Researcher: The target is a HEAT repeat domain-containing protein from Pectobacterium, possibly just one domain of it, and the binder is a nanobody, numbered sequentially along its chain.

Target: MKNNKEIMEKFDSLCYDEKIEFLADFQENLDLDIANFLMEVSLNRRNDDELRIEAIKVIGLYKGQYDDREIKGKLFSIVFSEDEDDEVKVYVLNTLSFLDLDGKDIELAKKIINSNEYILVREAAFSLVSNNKNIPEARDVLFSLKDDEVFGKSAQRELN

Starting design: QVQLVESGGGSVQAGGSLRLSCAASGSLLFVNAMGWFRQAPGKEREGVAALRLSDGDTYYANSVKGRFTVSLDNAKNTVYLQMNSLKPEDTALYYCAAGPLFFAFRLESRFRMYWGQGTQVTVSA

Structure prediction before any mutation:
Amino acid sequence: MKNNKEIMEKFDSLCYDEKIEFLADFQENLDLDIANFLMEVSLNRRNDDELRIEAIKVIGLYKGQYDDREIKGKLFSIVFSEDEDDEVKVYVLNTLSFLDLDGKDIELAKKIINSNEYILVREAAFSLVSNNKNIPEARDVLFSLKDDEVFGKSAQRELN
Amino acid sequence: QVQLVESGGGSVQAGGSLRLSCAASGSLLFVNAMGWFRQAPGKEREGVAALRLSDGDTYYANSVKGRFTVSLDNAKNTVYLQMNSLKPEDTALYYCAAGPLFFAFRLESRFRMYWGQGTQVTVSA
Repeated sequence: MKNNKEIMEKFDSLCYDEKIEFLADFQENLDLDIANFLMEVSLNRRNDDELRIEAIKVIGLYKGQYDDREIKGKLFSIVFSEDEDDEVKVYVLNTLSFLDLDGKDIELAKKIINSNEYILVREAAFSLVSNNKNIPEARDVLFSLKDDEVFGKSAQRELN
Repeated sequence: QVQLVESGGGSVQAGGSLRLSCAASGSLLFVNAMGWFRQAPGKEREGVAALRLSDGDTYYANSVKGRFTVSLDNAKNTVYLQMNSLKPEDTALYYCAAGPLFFAFRLESRFRMYWGQGTQVTVSA
């Protein structure tokens, strides 16, 4: 079993294509140290968006194995950045949907759904809400959208 | 990684029917929609039909509405495209696609998707 330092050092030694493959087939233990390391890869704008997205996706392999509070905040900061690429925002929202969300997180997603963001970013936020219907605020958001021109049909379907 | 394997293509006379299948395997974590694109010779790839996995909503291109039906077998992670009343203009290479965004199937988005290798459908007059 590799320790976290060995995992990080191996990743840093890989060339770009090998880094992509390592993340796409991620097989290592995902604890807070590794999640924070990948969060730094995701936040580093010198990395190509493809690498950043692959790191973001690994963070979303979440099953409660790390404390996600600070990571959620950093992920939302990416979505609310005006200079961030729309595809990156979509994958951040998709990853967020698998973390341990609460009503405050749902309210942030609601703002994105009702924003001037690109429609596919707004759809990703809608999917975050619809995938977390166990949270009462998520059902409230869906109910508020039932007559929406873009999401109304989908919101009604999700409430049934 | 997601792998998509299409099957069911072939040749048929106009008015005929074909049923395409797309079996998905691997991690579906970032897959919220599955569906079909097609590309005729000399034309751009276009969305044909899609299904949103969370609520079962469907999209159809105007050219295929009423003739094509998309469906999902959750137990097998397999999406089907039932194509009825086929026309020569339906001749194309049909690709299964999967990704995070249902609306991408109608917006011709360049967002990353998983793609199958394609299955040929040929409709003769």

How does the nanobody sit?

Modeller: It lies across a mostly helical face. In CDR3, Leu101, Phe103, Leu107 and Phe111 cover a patch around the target's Val90, Ile119 and Leu120. The backbone of Phe102 and Phe103 hydrogen-bonds to target Glu123, and Arg112 forms a salt bridge with target Glu87. CDR1 rests Leu29 and Phe30 near the target's Leu61, Asn94 and Phe98, while CDR2 makes polar contacts, including salt bridges from Asp57 to the target's Lys153 and Arg157.

These structures and all effects on binding are computed judgements of a predicted interface, not measurements.

Researcher: With that as the baseline, what does L101V in CDR3 do?

Modeller: It is predicted to strengthen binding greatly, and this mutant becomes the baseline. Valine keeps leucine's contacts with the target's Leu120, Glu123 and Ala124 but gives up Val90. The binder's Pro100 gains target Asn94, while its Asp57 loses the bridge to Lys153. A shorter side chain may let the loop settle more comfortably against the helices.

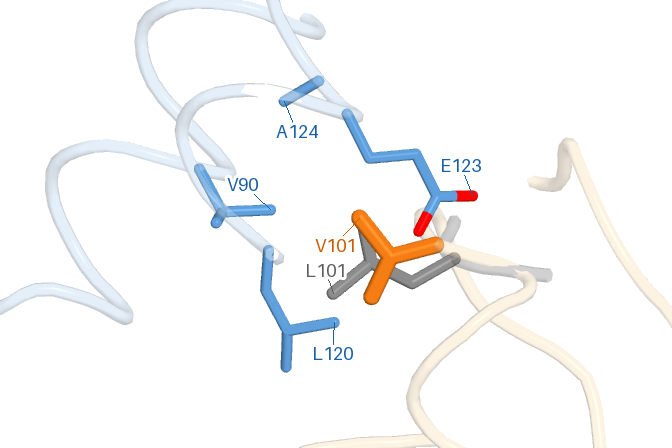
L101V beside target Val90, Leu120, Glu123 and Ala124, with the old side chain gray, the new one orange and target residues blue. In every panel, a dashed line is a polar contact in that particular model; the description keeps to bonds found in a majority of the models.

Researcher: What about L29K, D57E, F102W and S109T together?

Modeller: The predicted effect is strongly negative, so the baseline stays. In CDR1, Lys29 still touches target Phe98 and adds a hydrogen bond to the Gly60 backbone. In CDR2, Glu57 keeps the bridge to target Arg157 but shifts its packing to Lys153. In CDR3, Trp102 retains the backbone bond to Glu123, Thr109 grazes Leu120, and Pro100 loses Asn94. This mutant alone cannot tell us which replacement does the harm.

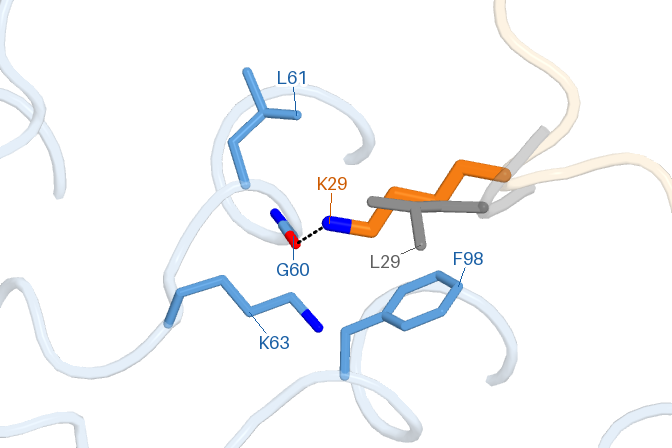
L29K with target Gly60, Leu61, Lys63 and Phe98.

Researcher: And L29A by itself?

Modeller: That is predicted to strengthen binding, and it joins L101V in the baseline. Leucine lay against target Phe98, whereas alanine only brushes Phe98 and Leu61. The binder's neighbouring Phe30 now reaches the target's Tyr91 and Thr95, so removing bulk may give it room. That seems to outweigh some losses elsewhere, including the hydrogen bond from binder Ser54 to target Glu158.

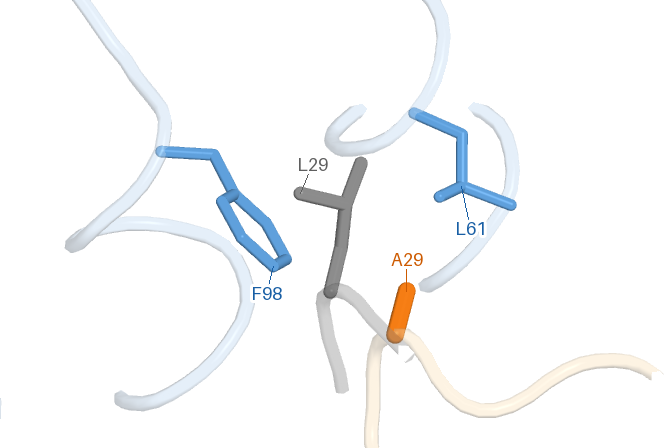
L29A with target Leu61 and Phe98.

Researcher: How does F102W fare alone?

Modeller: It is predicted to weaken binding sharply and is dropped. Both residues make the same backbone hydrogen bond to target Glu123, so the contacts don't explain it. The larger ring may fit poorly within CDR3. This replacement could account for much of the earlier combined mutant's decline, though that doesn't clear its companions.

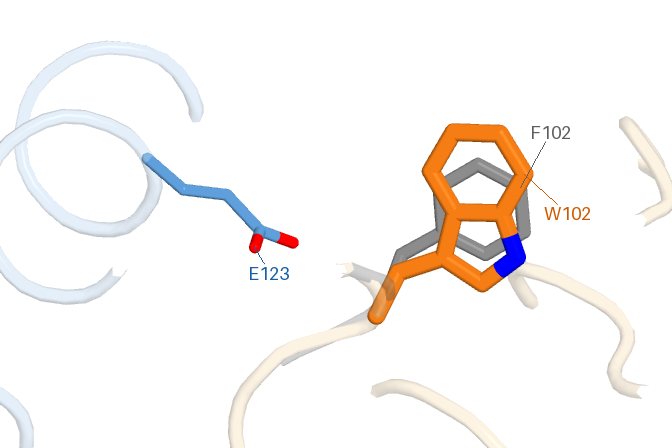
F102W with target Glu123.

Researcher: Further along CDR3, what does F111K do?

Modeller: Its predicted effect is large and negative, leaving the baseline as it is. Phenylalanine nestles among the target's Asp86, Glu87, Val90, Tyr118 and Leu120. Lysine loses all that packing and makes only a backbone hydrogen bond to Glu87. Despite the nearby acids, a positive charge appears to be a poor substitute for a broad nonpolar ring.

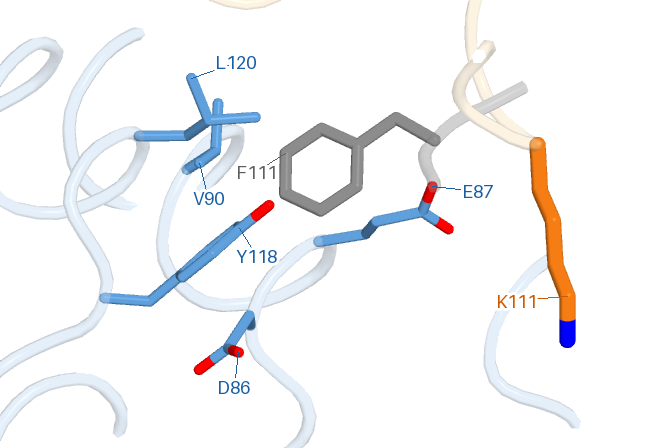
F111K with target Asp86, Glu87, Val90, Tyr118 and Leu120.

Researcher: And F111N, which is uncharged?

Modeller: Binding is again predicted to weaken greatly, and the mutant is set aside. It has no reliable modelled placement, so I can't describe new contacts. Asparagine is small and polar, and probably cannot cover the target's Val90, Tyr118 and Leu120 as the ring does.

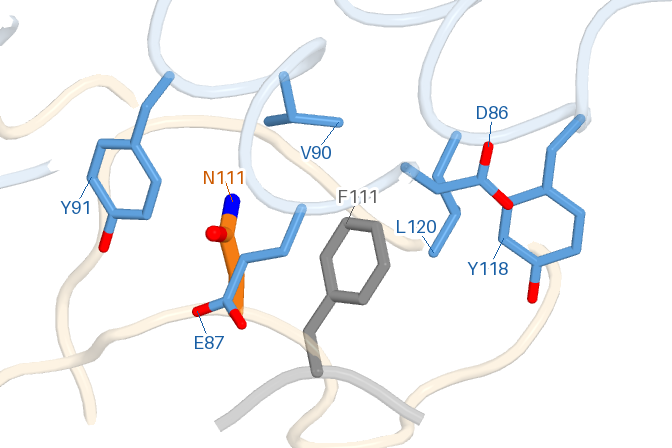
F111N with target Asp86, Glu87, Val90, Tyr91, Tyr118 and Leu120.

Researcher: What happens with F103L, also in CDR3?

Modeller: The predicted effect is about neutral, so the baseline is unchanged. Leucine gives up phenylalanine's contacts with the target's Ile119, Val150 and Phe151, but still lies against Glu123 and bonds to it through the backbone. The ring's extra reach seems dispensable.

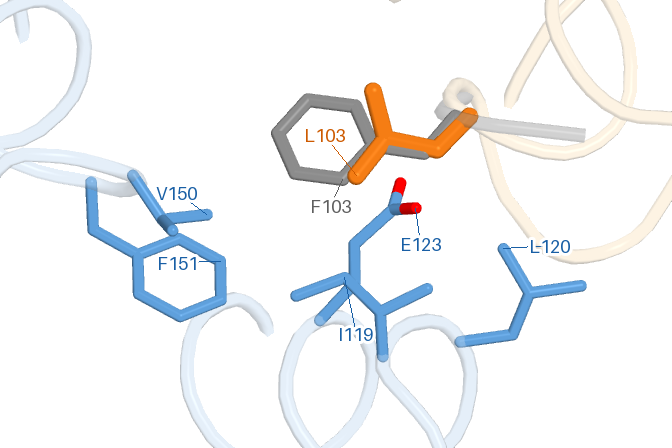
F103L with target Ile119, Leu120, Glu123, Val150 and Phe151.

Researcher: And its isomer, with F103I?

Modeller: That one is predicted to weaken binding substantially and isn't kept. Isoleucine loses the target's Val150 and Phe151, but touches Ile119, Leu120 and Glu123 and retains the backbone bond. Binder Ser54 even regains its bond to Glu158, so lost contacts hardly explain the gap from leucine. Isoleucine branches right beside the backbone, unlike leucine or phenylalanine, which may strain this stretch of loop.

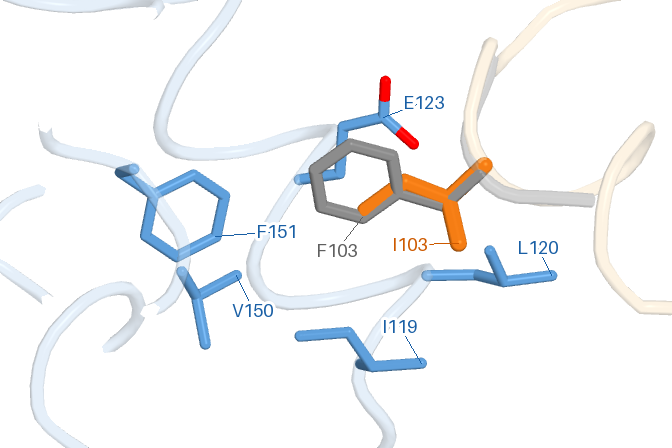
F103I with target Ile119, Leu120, Glu123, Val150 and Phe151.

Researcher: What about R110L in the same loop?

Modeller: The predicted effect is negative, and Arg110 stays. Neither residue makes a lasting contact with the target, so the interface offers no direct explanation. Arginine may support the loop's shape or complement the acidic surface from a distance.

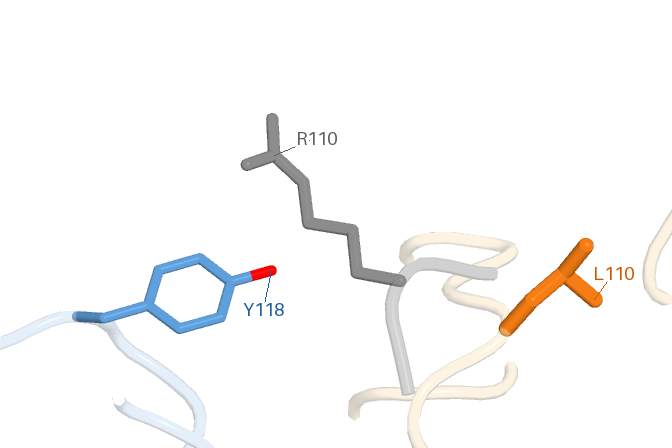
R110L with target Tyr118.

Researcher: Returning to position 102, what does F102K do?

Modeller: It is predicted to weaken binding severely, so phenylalanine remains. The mutant's position on the target is too uncertain to say whether the backbone bond to Glu123 survives. Since tryptophan also fares badly, phenylalanine's particular size and shape may help organize CDR3.

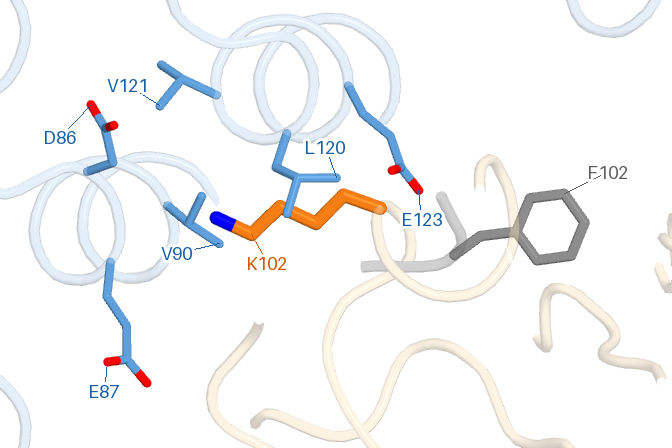
F102K laid onto the earlier design's pose, with target Asp86, Glu87, Val90, Leu120, Val121 and Glu123.

Researcher: How about F111R?

Modeller: The predicted effect is heavily negative, with no dependable pose, and the replacement is discarded. Arginine could in principle pair with the target's Asp86 or Glu87. Yet lysine, asparagine and arginine all fall far short here, which suggests that the site depends on phenylalanine's nonpolar packing.

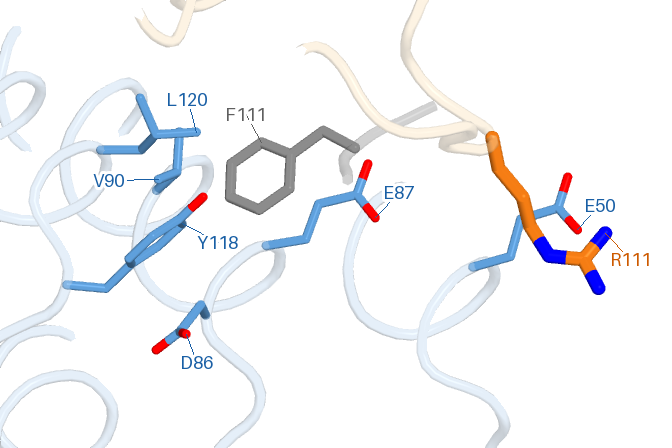
F111R laid onto the earlier design's pose, with target Glu50, Asp86, Glu87, Val90, Tyr118 and Leu120.

Researcher: What does A104I do in CDR3?

Modeller: A large weakening of binding is predicted, so the baseline holds. Alanine lightly touches target Leu120, while isoleucine finds no stable contact at all. The extra bulk may disturb the loop, though the contacts don't establish that.

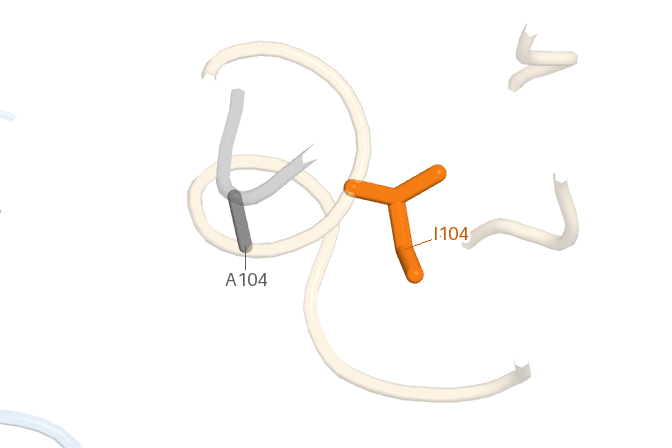
A104I with the old binder laid onto the new pose and no target residue close enough to draw.

Researcher: And F30I, S54R, F103L and E108N together?

Modeller: This mutant is predicted to strengthen binding, and all four replacements enter the baseline. In CDR1, Ile30 keeps the target's Leu61 and Phe98, sheds Lys57, Tyr91 and Thr95, and meets Asn94 through a backbone hydrogen bond. Binder Asn32 also bonds to Asn94.

In CDR2, Ser54 only skimmed the target's Asn131 and Glu158. Arg54 forms a salt bridge with Glu158 and hydrogen bonds with Asn131 and the Ser130 backbone, although it approaches the like-charged Lys133. Binder Arg52 gains Phe126 and Ser130. In CDR3, Leu103 keeps only Glu123, as before, and position 108 has no persistent contact either way. The richer polar network is a plausible source of the gain, but only F103L has a result on its own, and that is neutral.

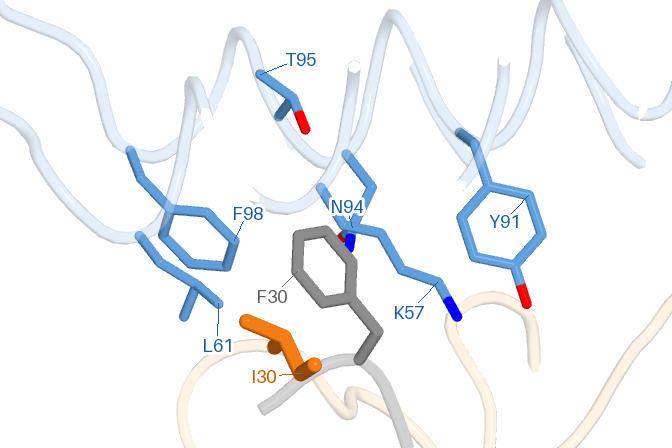
F30I with target Lys57, Leu61, Tyr91, Asn94, Thr95 and Phe98.

Researcher: On that baseline, what does V101T do?

Modeller: Predicted binding is essentially unchanged, and valine stays. Here valine touches the target's Val90, Leu120, Glu123 and Ala124, while threonine keeps only Leu120 and Glu123, and CDR2 trades some contacts. The two residues have similar shapes, so compactness may matter more than being wholly nonpolar.

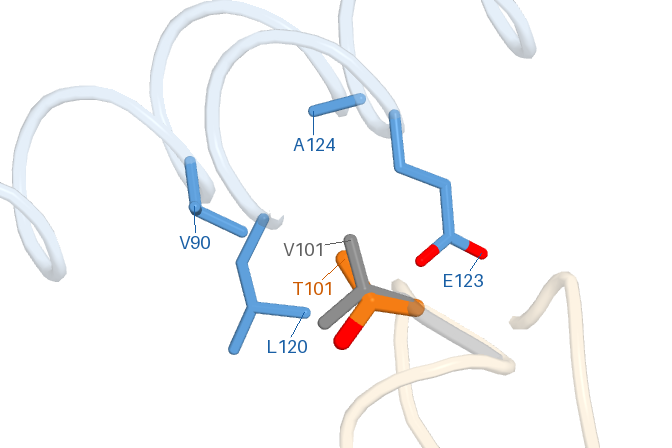
V101T with target Val90, Leu120, Glu123 and Ala124.

Researcher: What about S27N, D55P, G56D and L107K together?

Modeller: Their predicted effect is strongly negative, and none is carried forward. In CDR1, Asn27 makes firmer contact with target Leu61, but Ile30 loses Phe98. In CDR2, Pro55 gives up aspartate's hydrogen bonds to the target's Ser154 and Arg157 and lies against Phe126, Ser130 and Glu158 instead. Asp56 sits at the fringe of Arg157 and Glu158. In CDR3, Lys107 loses leucine's packing on Leu120 and just grazes Ile119. Lost hydrogen bonds, altered loop geometry and lost nonpolar cover could all contribute, and I can't separate them.

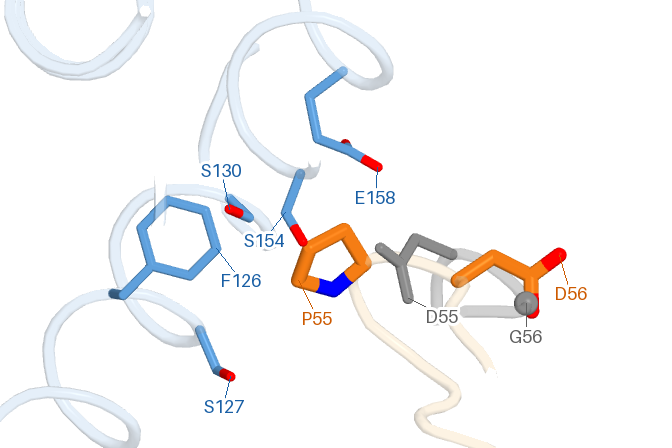
D55P and G56D, with the old binder laid onto the new pose, beside target Phe126, Ser127, Ser130, Ser154 and Glu158.

Researcher: Which design comes out best overall?

Modeller: The one carrying L29A, F30I, S54R, L101V, F103L and E108N. It is predicted to bind far more strongly than the start, with a confidently modelled interface.

Final design: QVQLVESGGGSVQAGGSLRLSCAASGSLAIVNAMGWFRQAPGKEREGVAALRLRDGDTYYANSVKGRFTVSLDNAKNTVYLQMNSLKPEDTALYYCAAGPVFLAFRLNSRFRMYWGQGTQVTVSA

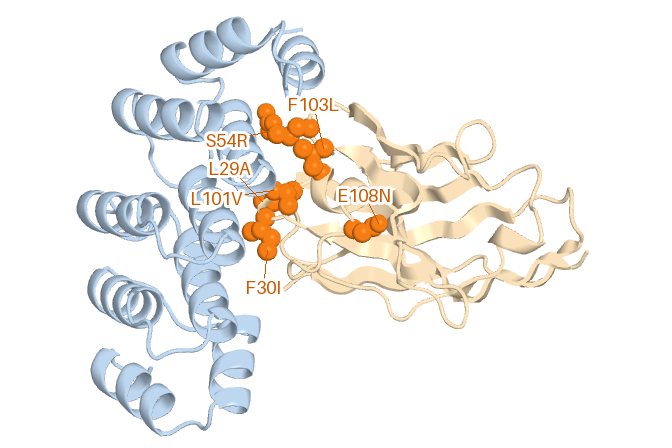
The whole final complex, with the target pale blue, the binder pale orange and side chains that differ from the start as orange spheres.

Researcher: So what does this target want from a binder?

Modeller: The predictions favor a closely fitted CDR3 over the target's Val90 and Leu120. That means a compact valine or threonine at binder position 101, phenylalanine at 102 and 111, leucine or phenylalanine at 103, and a small alanine at 104. The backbone bonds to target Glu123 and the binder's Leu107 and Arg112 contacts persist in the best design, though their contributions aren't isolated.

In CDR1, they favor a small residue at 29, leaving a nonpolar side chain at 30 to cover the target's Leu61 and Phe98. In CDR2, the favored design pairs Arg52 and Arg54 with target Glu158, and sets Asp55 and Asp57 against the target's Lys153, Ser154 and Arg157, although the evidence for these comes from combined replacements and contacts.

They disfavor polar or charged residues at 111, tryptophan or lysine at 102, isoleucine at 103 or 104, and leucine in place of Arg110. Even CDR3 side chains with little or no target contact can matter to predicted binding.